Q: The target is a nuclear transport factor 2 family protein from the Bacteroidota/Chlorobiota group.

Target sequence: MKNYLLLIMSSLFILSCTIDKKESIPVKNIELAKKSFAAFNAHNWELQASFFSDTCKYLDPSYGDKHVVVNRKEKAIKYASLEQTSPDIKDSITNIFGYEDKVVIQFTSTGTAITEKGKYKWSVPICCVFTYKDGIVIVDETYYNRGK

Starting minibinder: SLEELLEKIKKLMKELEEKMPKVDVSKAFKLADEIMKEGKITLKEAIQLYAEVLPIYFEIYYIFPDDIDDEVEEEAEKLEREAFKLIREEVNKN

Predicted structure:
């Protein structure tokens, strides 16, 4: 009788470990995504780009309607250029979660655009999906509403 | 070619100005015209032109959002992409 209880307890432990593995959130990739946003908010564009593959594919309205490969140097220059126009650019995470090789980040991008007509505050709610391989983003898919 | 890309950028800016007369393209247009007269571009100039295009883009979306239709939106996005293409070409030259 006592041996059956021990066997039952062992089976429950094994099943629990298997369930936890399947339900586990990719904690490492979520922390890397948070670090990439911290680098963005520090305006450290080379560090921010280093979280992404040099052959990362981007789906982003700023690149058109198809996936585009953009290297780290081009990415860093793009955001340095955005900083010239909006020196206070900031991406504030509102929600973040992940499963398997993907992390979904919901955030608000904000800044003050400097133009010849003056300064204009902008705020855009954005959703992006990072696909990871070996701790590096290999696909970055970004979705936002630009107006109307 | 550089001339073709700059002519496309200038054309897009003029089309946007015609559709949205309140949008100011003059600073970016003048810079693109100056680069065309030089017949060559540096990475610094490509970055400067892109930085002058971004205010046009922001005016369209955030100052005059009620005046946007599908054609204006497509042209504004294309203007930003074509201006960034100058940077991409200069970065990948070396």
């Amino acid at each position: 009788m006592k041996n059956y209880l021990l066997l039952i307890m062992s089976s429950l432990f094994i099943l629990s470990c298997t369930i936890d593995k399947k339900e586990s959130i990719p904690v490492k990739n979520i922390e890397l995504a948070k670090k990439s946003f911290a680098a963005f908010n520090a305006h450290n564009w080379e560090l921010q780009a280093s979280f992404f593959s040099d052959t990362c594919k981007y789906l982003d309205p700023s690149y058109g309607d198809k996936h585009v490969v953009v290297n780290r140097k081009e990415k860093a220059i793009k955001y340095a250029s955005l900083e010239q126009t909006s020196p206070d650019i900031k991406d504030s995470i509102t929600n973040i979660f992940g499963y398997e090789d993907k992390v979904v980040i919901q955030f608000t991008s904000t800044g003050t655009a400097i133009t010849e007509k003056g300064k204009y505050k902008w705020s855009v709610p954005i959703c992006c999906v990072f696909t990871y391989k070996d701790g590096i983003v290999i696909v970055d898919e970004t979705y936002y509403n630009r107006g109307k | 070619s550089l001339e073709e890309l700059l002519e496309k950028i200038k054309k897009l800016m003029k089309e946007l100005e015609e559709k949205m007369p309140k949008v100011d393209v003059s600073k970016a247009f003048k810079l693109a015209d100056e680069i065309m007269k030089e017949g060559k571009i540096t990475l610094k100039e490509a970055i400067q032109l892109y930085a002058e295009v971004l205010p046009i883009y922001f005016e369209i979306y955030y100052i005059f959002p009620d005046d946007i239709d599908d054609e204006v939106e497509e042209e504004a996005e294309k203007l930003e992409r074509e201006a960034f293409k100058l940077i991409r070409e200069e970065v990948n030259k070396n």

A: All structures and outcomes here are computed, and none is confirmed by experiment.

Q: If we introduce E77→M, should we expect the binder to improve?

A: No, expect no meaningful change, so the starting design remains the incumbent. Binder E77, in helix 4, lies against target R146 and forms a salt bridge with it. Methionine keeps the packing without the charge, suggesting that this particular bridge is dispensable.

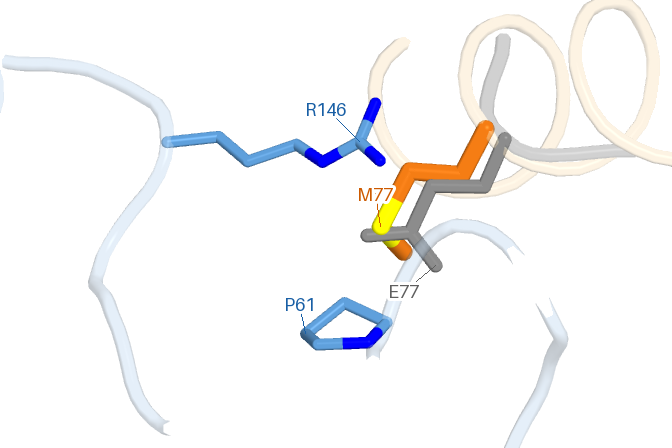
E77→M beside target P61 and R146, with the old side chain gray, the new one orange and target residues blue. Only one of the repeated predictions is pictured each time, with dashes for its possible hydrogen bonds; the text goes by what most predictions agree on, which may be fewer bonds.

Q: Does E59→Q lose or gain predicted affinity relative to the incumbent?

A: It loses predicted affinity and is dropped. Binder E59, in helix 3, pairs with the positive charge of target K117, which neutral glutamine only grazes. Binder D24 settles against that lysine, but glutamine seems to offer little in exchange for the bridge.

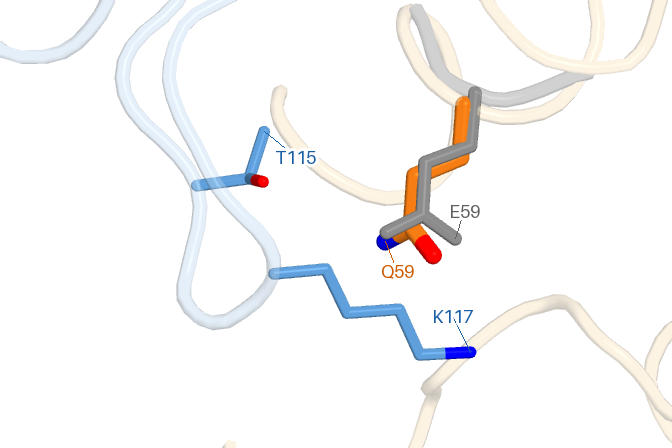
E59→Q with target T115 and K117.

Q: Should Y62→D + E77→Q go into the affinity-maturation round?

A: It is optional; predicted binding seems unaffected, and the incumbent stays. In helix 3, binder position 62 trades target W122 for Y120, which binder I63 stops touching. Binder Q77 hardly reaches target R146. Neither original side chain appears essential.

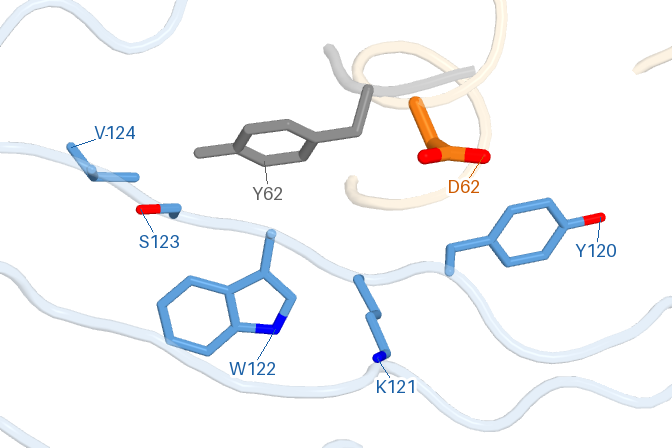
Y62→D with target Y120, W122 and their neighbours.

Q: Should we expect an improvement from Y57→Q + E80→I?

A: No, expect a large decline, and the pair is discarded. Both original residues hold target R146: binder Y57 in helix 3 by packing and a hydrogen bond, binder E80 in helix 4 by a salt bridge. Releasing that arginine may matter, but the variant cannot be placed reliably, and neither edit can be singled out.

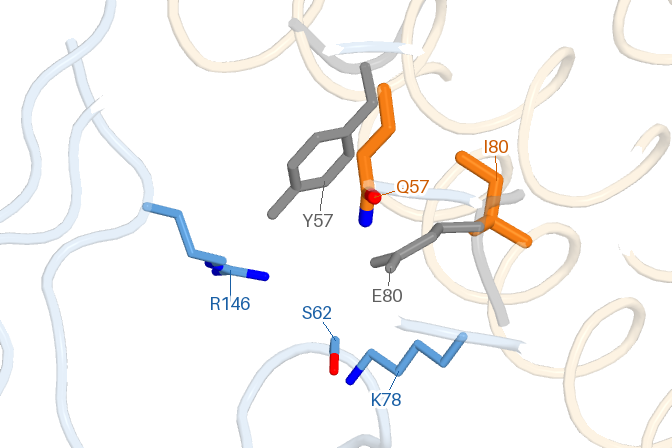
Y57→Q + E80→I with target S62, K78 and R146.

Q: Does F58→Y + R88→I gain or lose modelled affinity?

A: It loses a great deal in the prediction, so the incumbent stands. Binder F58, in helix 3, nestles among target T85, A113 and W122. Binder R88, in helix 4, forms a salt bridge with target E74 and hydrogen-bonds to the backbone of target V69. Tyrosine adds a hydroxyl in a largely nonpolar spot, and isoleucine cannot make arginine's polar bonds. Either could hurt, but no dependable complex emerges.

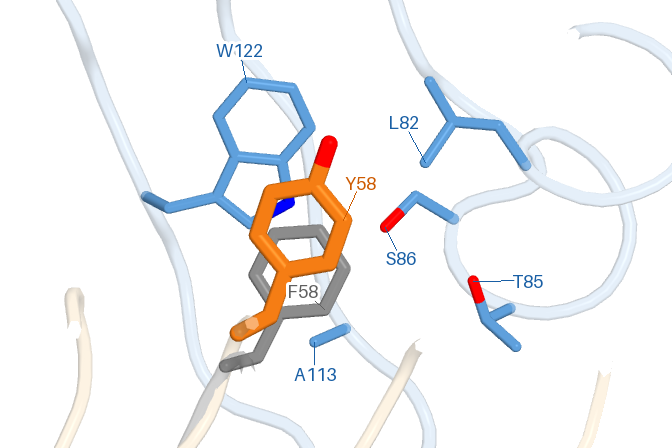
F58→Y with target L82, T85, S86, A113 and W122.

Q: Does E59→F + E77→M belong in the maturation round?

A: It is optional; modelled binding is about level, and neither edit is kept. Both salt bridges go, while binder F59 rests on target Y120 and binder M77 on target P61. Binder Y57 lets go of target R146, and binder F58 of target T85, but binder D24 and E73 now meet target K117 and R146 respectively. The new packing may offset the losses.

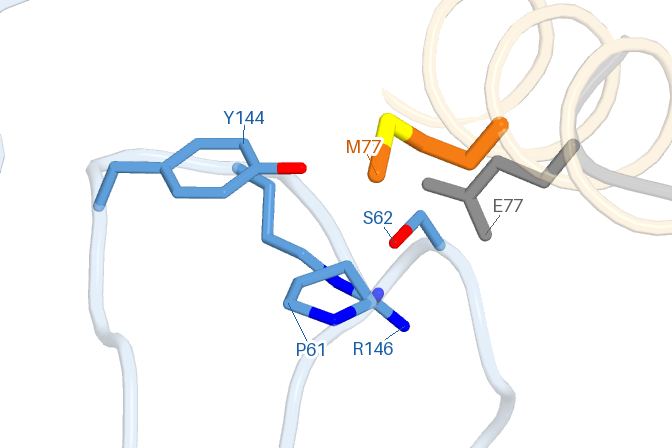
E77→M with target P61, S62, Y144 and R146.

Q: If we introduce E77→D, should the binder improve?

A: Yes, improvement is expected, and this becomes the incumbent. The shorter aspartate stops packing against target R146 but keeps the salt bridge. Binder E73 now pairs with that arginine too, and binder E80 with target K78. Shortening the side chain plausibly lets the acids of helix 4 match these positive charges better.

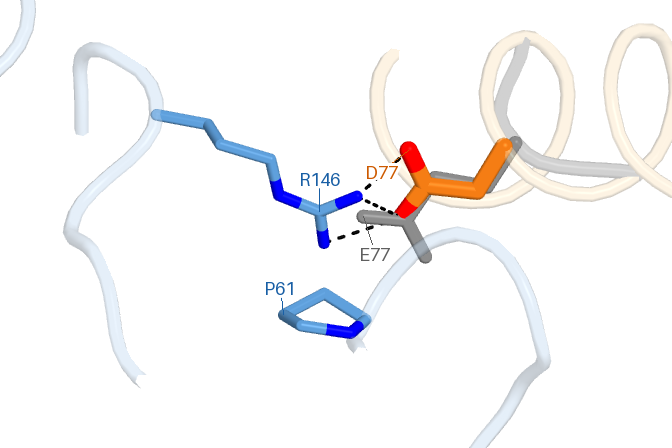
E77→D with target P61 and R146.

Q: Against this incumbent, does D77→T + E80→N lose or gain affinity?

A: Predicted affinity falls sharply, so binder D77 and E80 stay. Their salt bridges to target R146 and K78 vanish, the neutral replacements only brush the surface around target S62, and binder R81 leaves target G64. Removing both charges together probably hurts, though each edit's share is unknown.

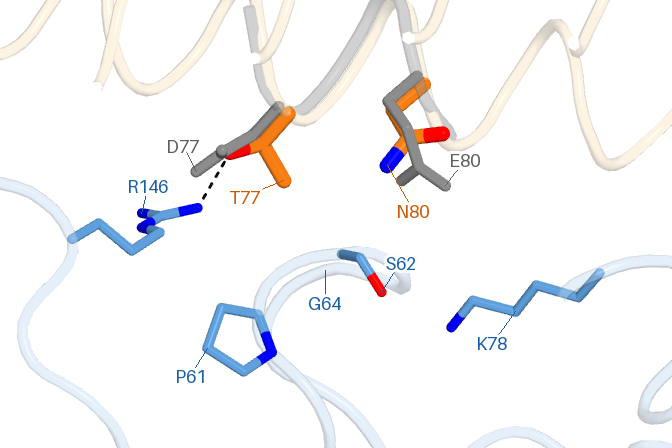
D77→T + E80→N with target P61, S62, G64, K78 and R146.

Q: Should F84→T go into the maturation round?

A: No; it is predicted to undermine binding severely. Binder F84, in helix 4, spreads its ring across target Y63, E74 and K78. The variant has no trustworthy placement, and small, polar threonine presumably cannot cover that surface.

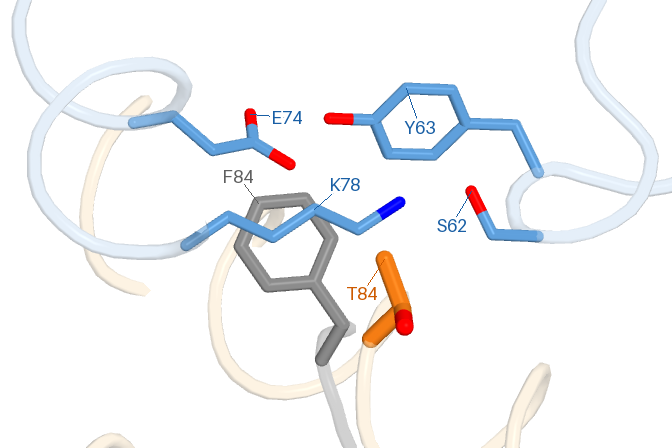
F84→T with target S62, Y63, E74 and K78.

Q: Would you expect A51→K + Y61→G to improve the binder?

A: Yes, a gain is expected, and both helix 3 edits join the incumbent. Binder A51 scarcely reaches the target, whereas the long lysine lies along target S81 and Q84. Glycine gives up the packing of binder Y61 on target R146, and binder P55 picks up contact with target T115. The lysine's reach may help, but this trial does not separate the edits.

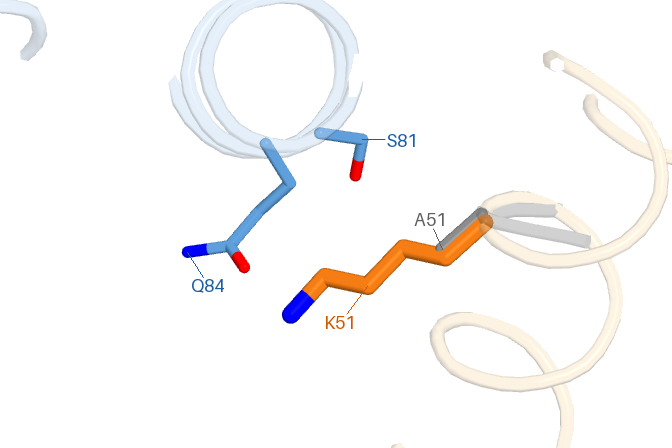
A51→K with target S81 and Q84.

Q: Does predicted affinity rise or fall with F58→I?

A: It is predicted to fall steeply, and the edit is rejected. In the incumbent, binder F58 sits among target L82, T85, A113 and W122. With isoleucine, no reliable binding arrangement appears. Since both residues are hydrophobic, the site seems to need the ring's size or flat shape.

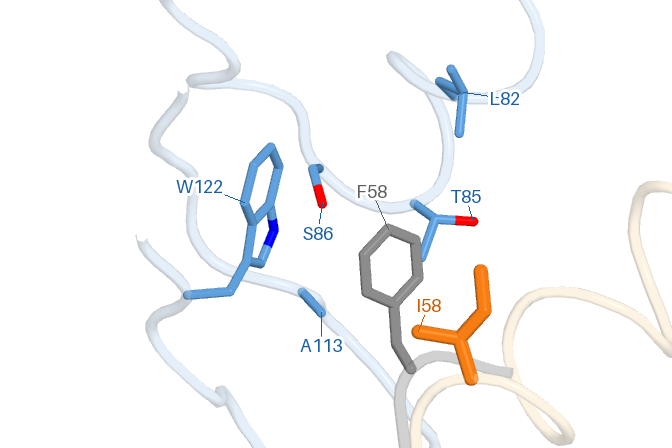
F58→I, laid onto the earlier design's pose, with target L82, T85, S86, A113 and W122.

Q: Should K51→A + F58→Y be carried into maturation?

A: No; the pair weakens predicted binding. Alanine surrenders the packing on target S81 and Q84, and binder Y50 loses target K78. Binder Y58 still meets target T85, A113 and W122, but no longer L82. Either the shorter reach or the added hydroxyl could be responsible.

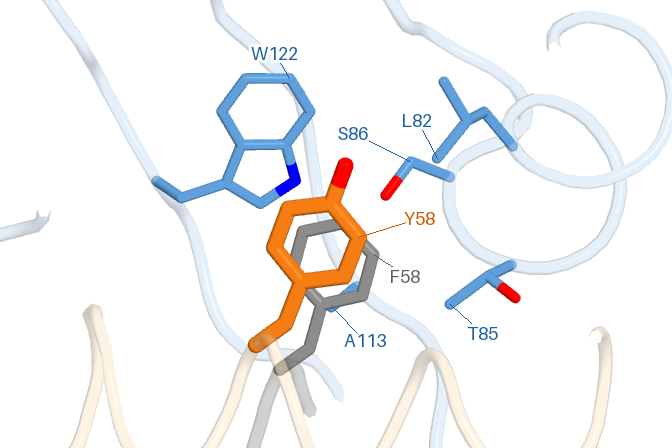
F58→Y with target L82, T85, S86, A113 and W122.

Q: If we introduce E80→Q + R81→N, should we expect a better binder?

A: Yes, improvement is expected, making this the incumbent. By now binder E80 only skims target S62 and K78, and glutamine does likewise. Next to it in helix 4, binder R81 lies on target S62, Y63 and G64, of which asparagine keeps only Y63. These contacts do not explain the gain.

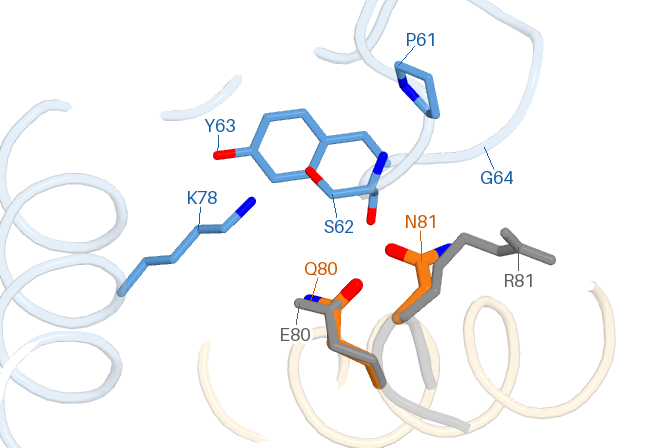
E80→Q + R81→N with target P61, S62, Y63, G64 and K78.

Q: Does D66→V lose or gain affinity relative to that design?

A: It loses much of the predicted affinity and is set aside. Binder D66 sits in a loop, in only faint contact with target K148, and the variant's position on the target is uncertain. So slight a contact hardly explains the loss; perhaps branched, nonpolar valine disturbs the loop.

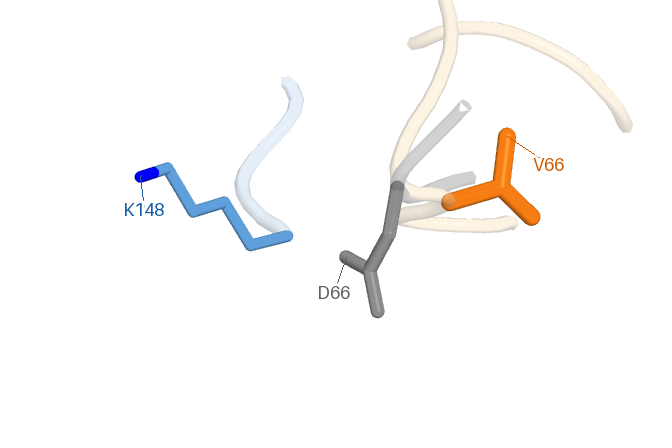
D66→V with target K148.

Q: Should Y57→M + E59→Q enter the maturation round?

A: No; modelled binding is far weaker. In the incumbent, binder Y57 hydrogen-bonds to target R146 and binder E59 leans on target T115. Methionine lacks tyrosine's hydroxyl, and E59→Q alone hurts the starting design, so both may contribute. There is no credible complex to show how.

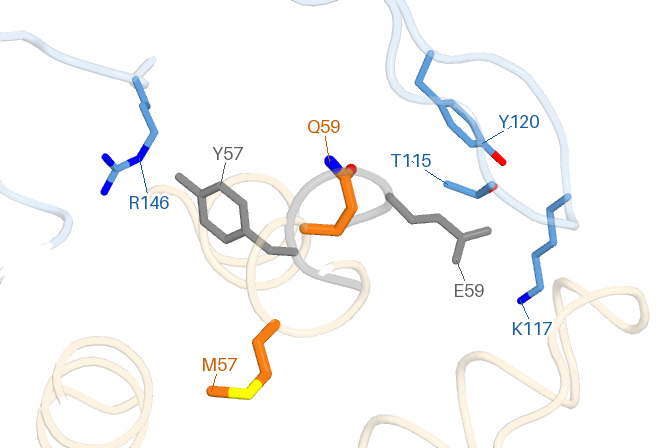
Y57→M + E59→Q, laid onto the earlier design's pose, with target T115, K117, Y120 and R146.

Q: Should we expect Y57→M + F58→I to improve the binder?

A: No, expect a large decline, leaving the incumbent unchanged. Helix 3 loses both the hydroxyl that bonds to target R146 and the ring beside target W122, and the variant cannot be positioned with confidence. F58→I is very damaging alone, so methionine's effect remains unclear.

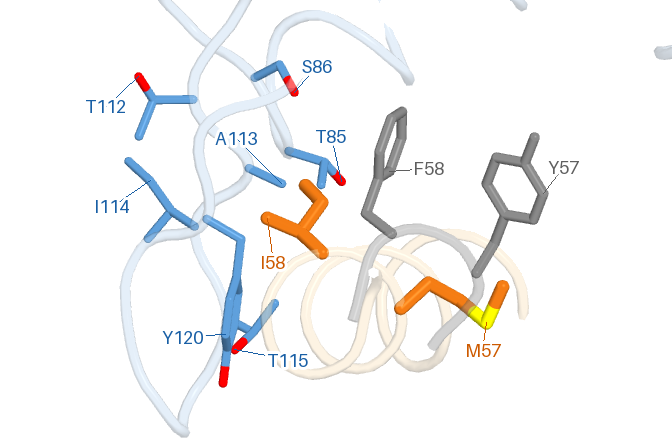
Y57→M + F58→I, laid onto the earlier design's pose, with target residues including T85, A113, T115 and Y120.

Q: Which design comes out best?

A: The one carrying A51→K + Y61→G + E77→D + E80→Q + R81→N. It is predicted to be far better than the start, with a confidently modelled interface.

Final sequence: SLEELLEKIKKLMKELEEKMPKVDVSKAFKLADEIMKEGKITLKEAIQLYKEVLPIYFEIGYIFPDDIDDEVEEEADKLQNEAFKLIREEVNKN

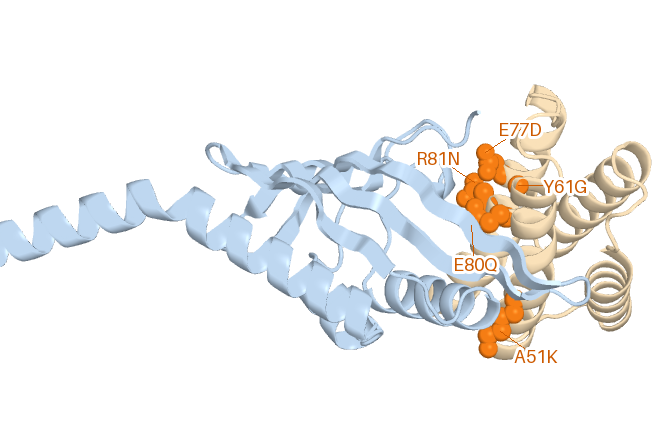
The final complex, with the target pale blue, the binder pale orange and side chains that differ from the start as orange spheres.

Q: What does this target want from a binder?

A: The predictions favor two phenylalanine anchors: binder F58 against target L82, T85, A113 and W122, and binder F84 against target Y63, V70, E74 and K78. Around target R146, they favor a short acid at binder position 77, accompanied by binder E73 and the hydrogen-bonding Y57. Binder R88 and N92 add hydrogen bonds around target E74, though neither is tested alone.

Lysine at binder position 51 with glycine at 61, and neutral amides at 80 and 81, are favored as pairs. The predictions argue against isoleucine at binder position 58, threonine at 84, glutamine at 59, valine at 66, and neutralizing 77 and 80 together with threonine and asparagine. Replacing binder Y57 or putting tyrosine at 58 also looks risky, though that evidence comes only from combined edits.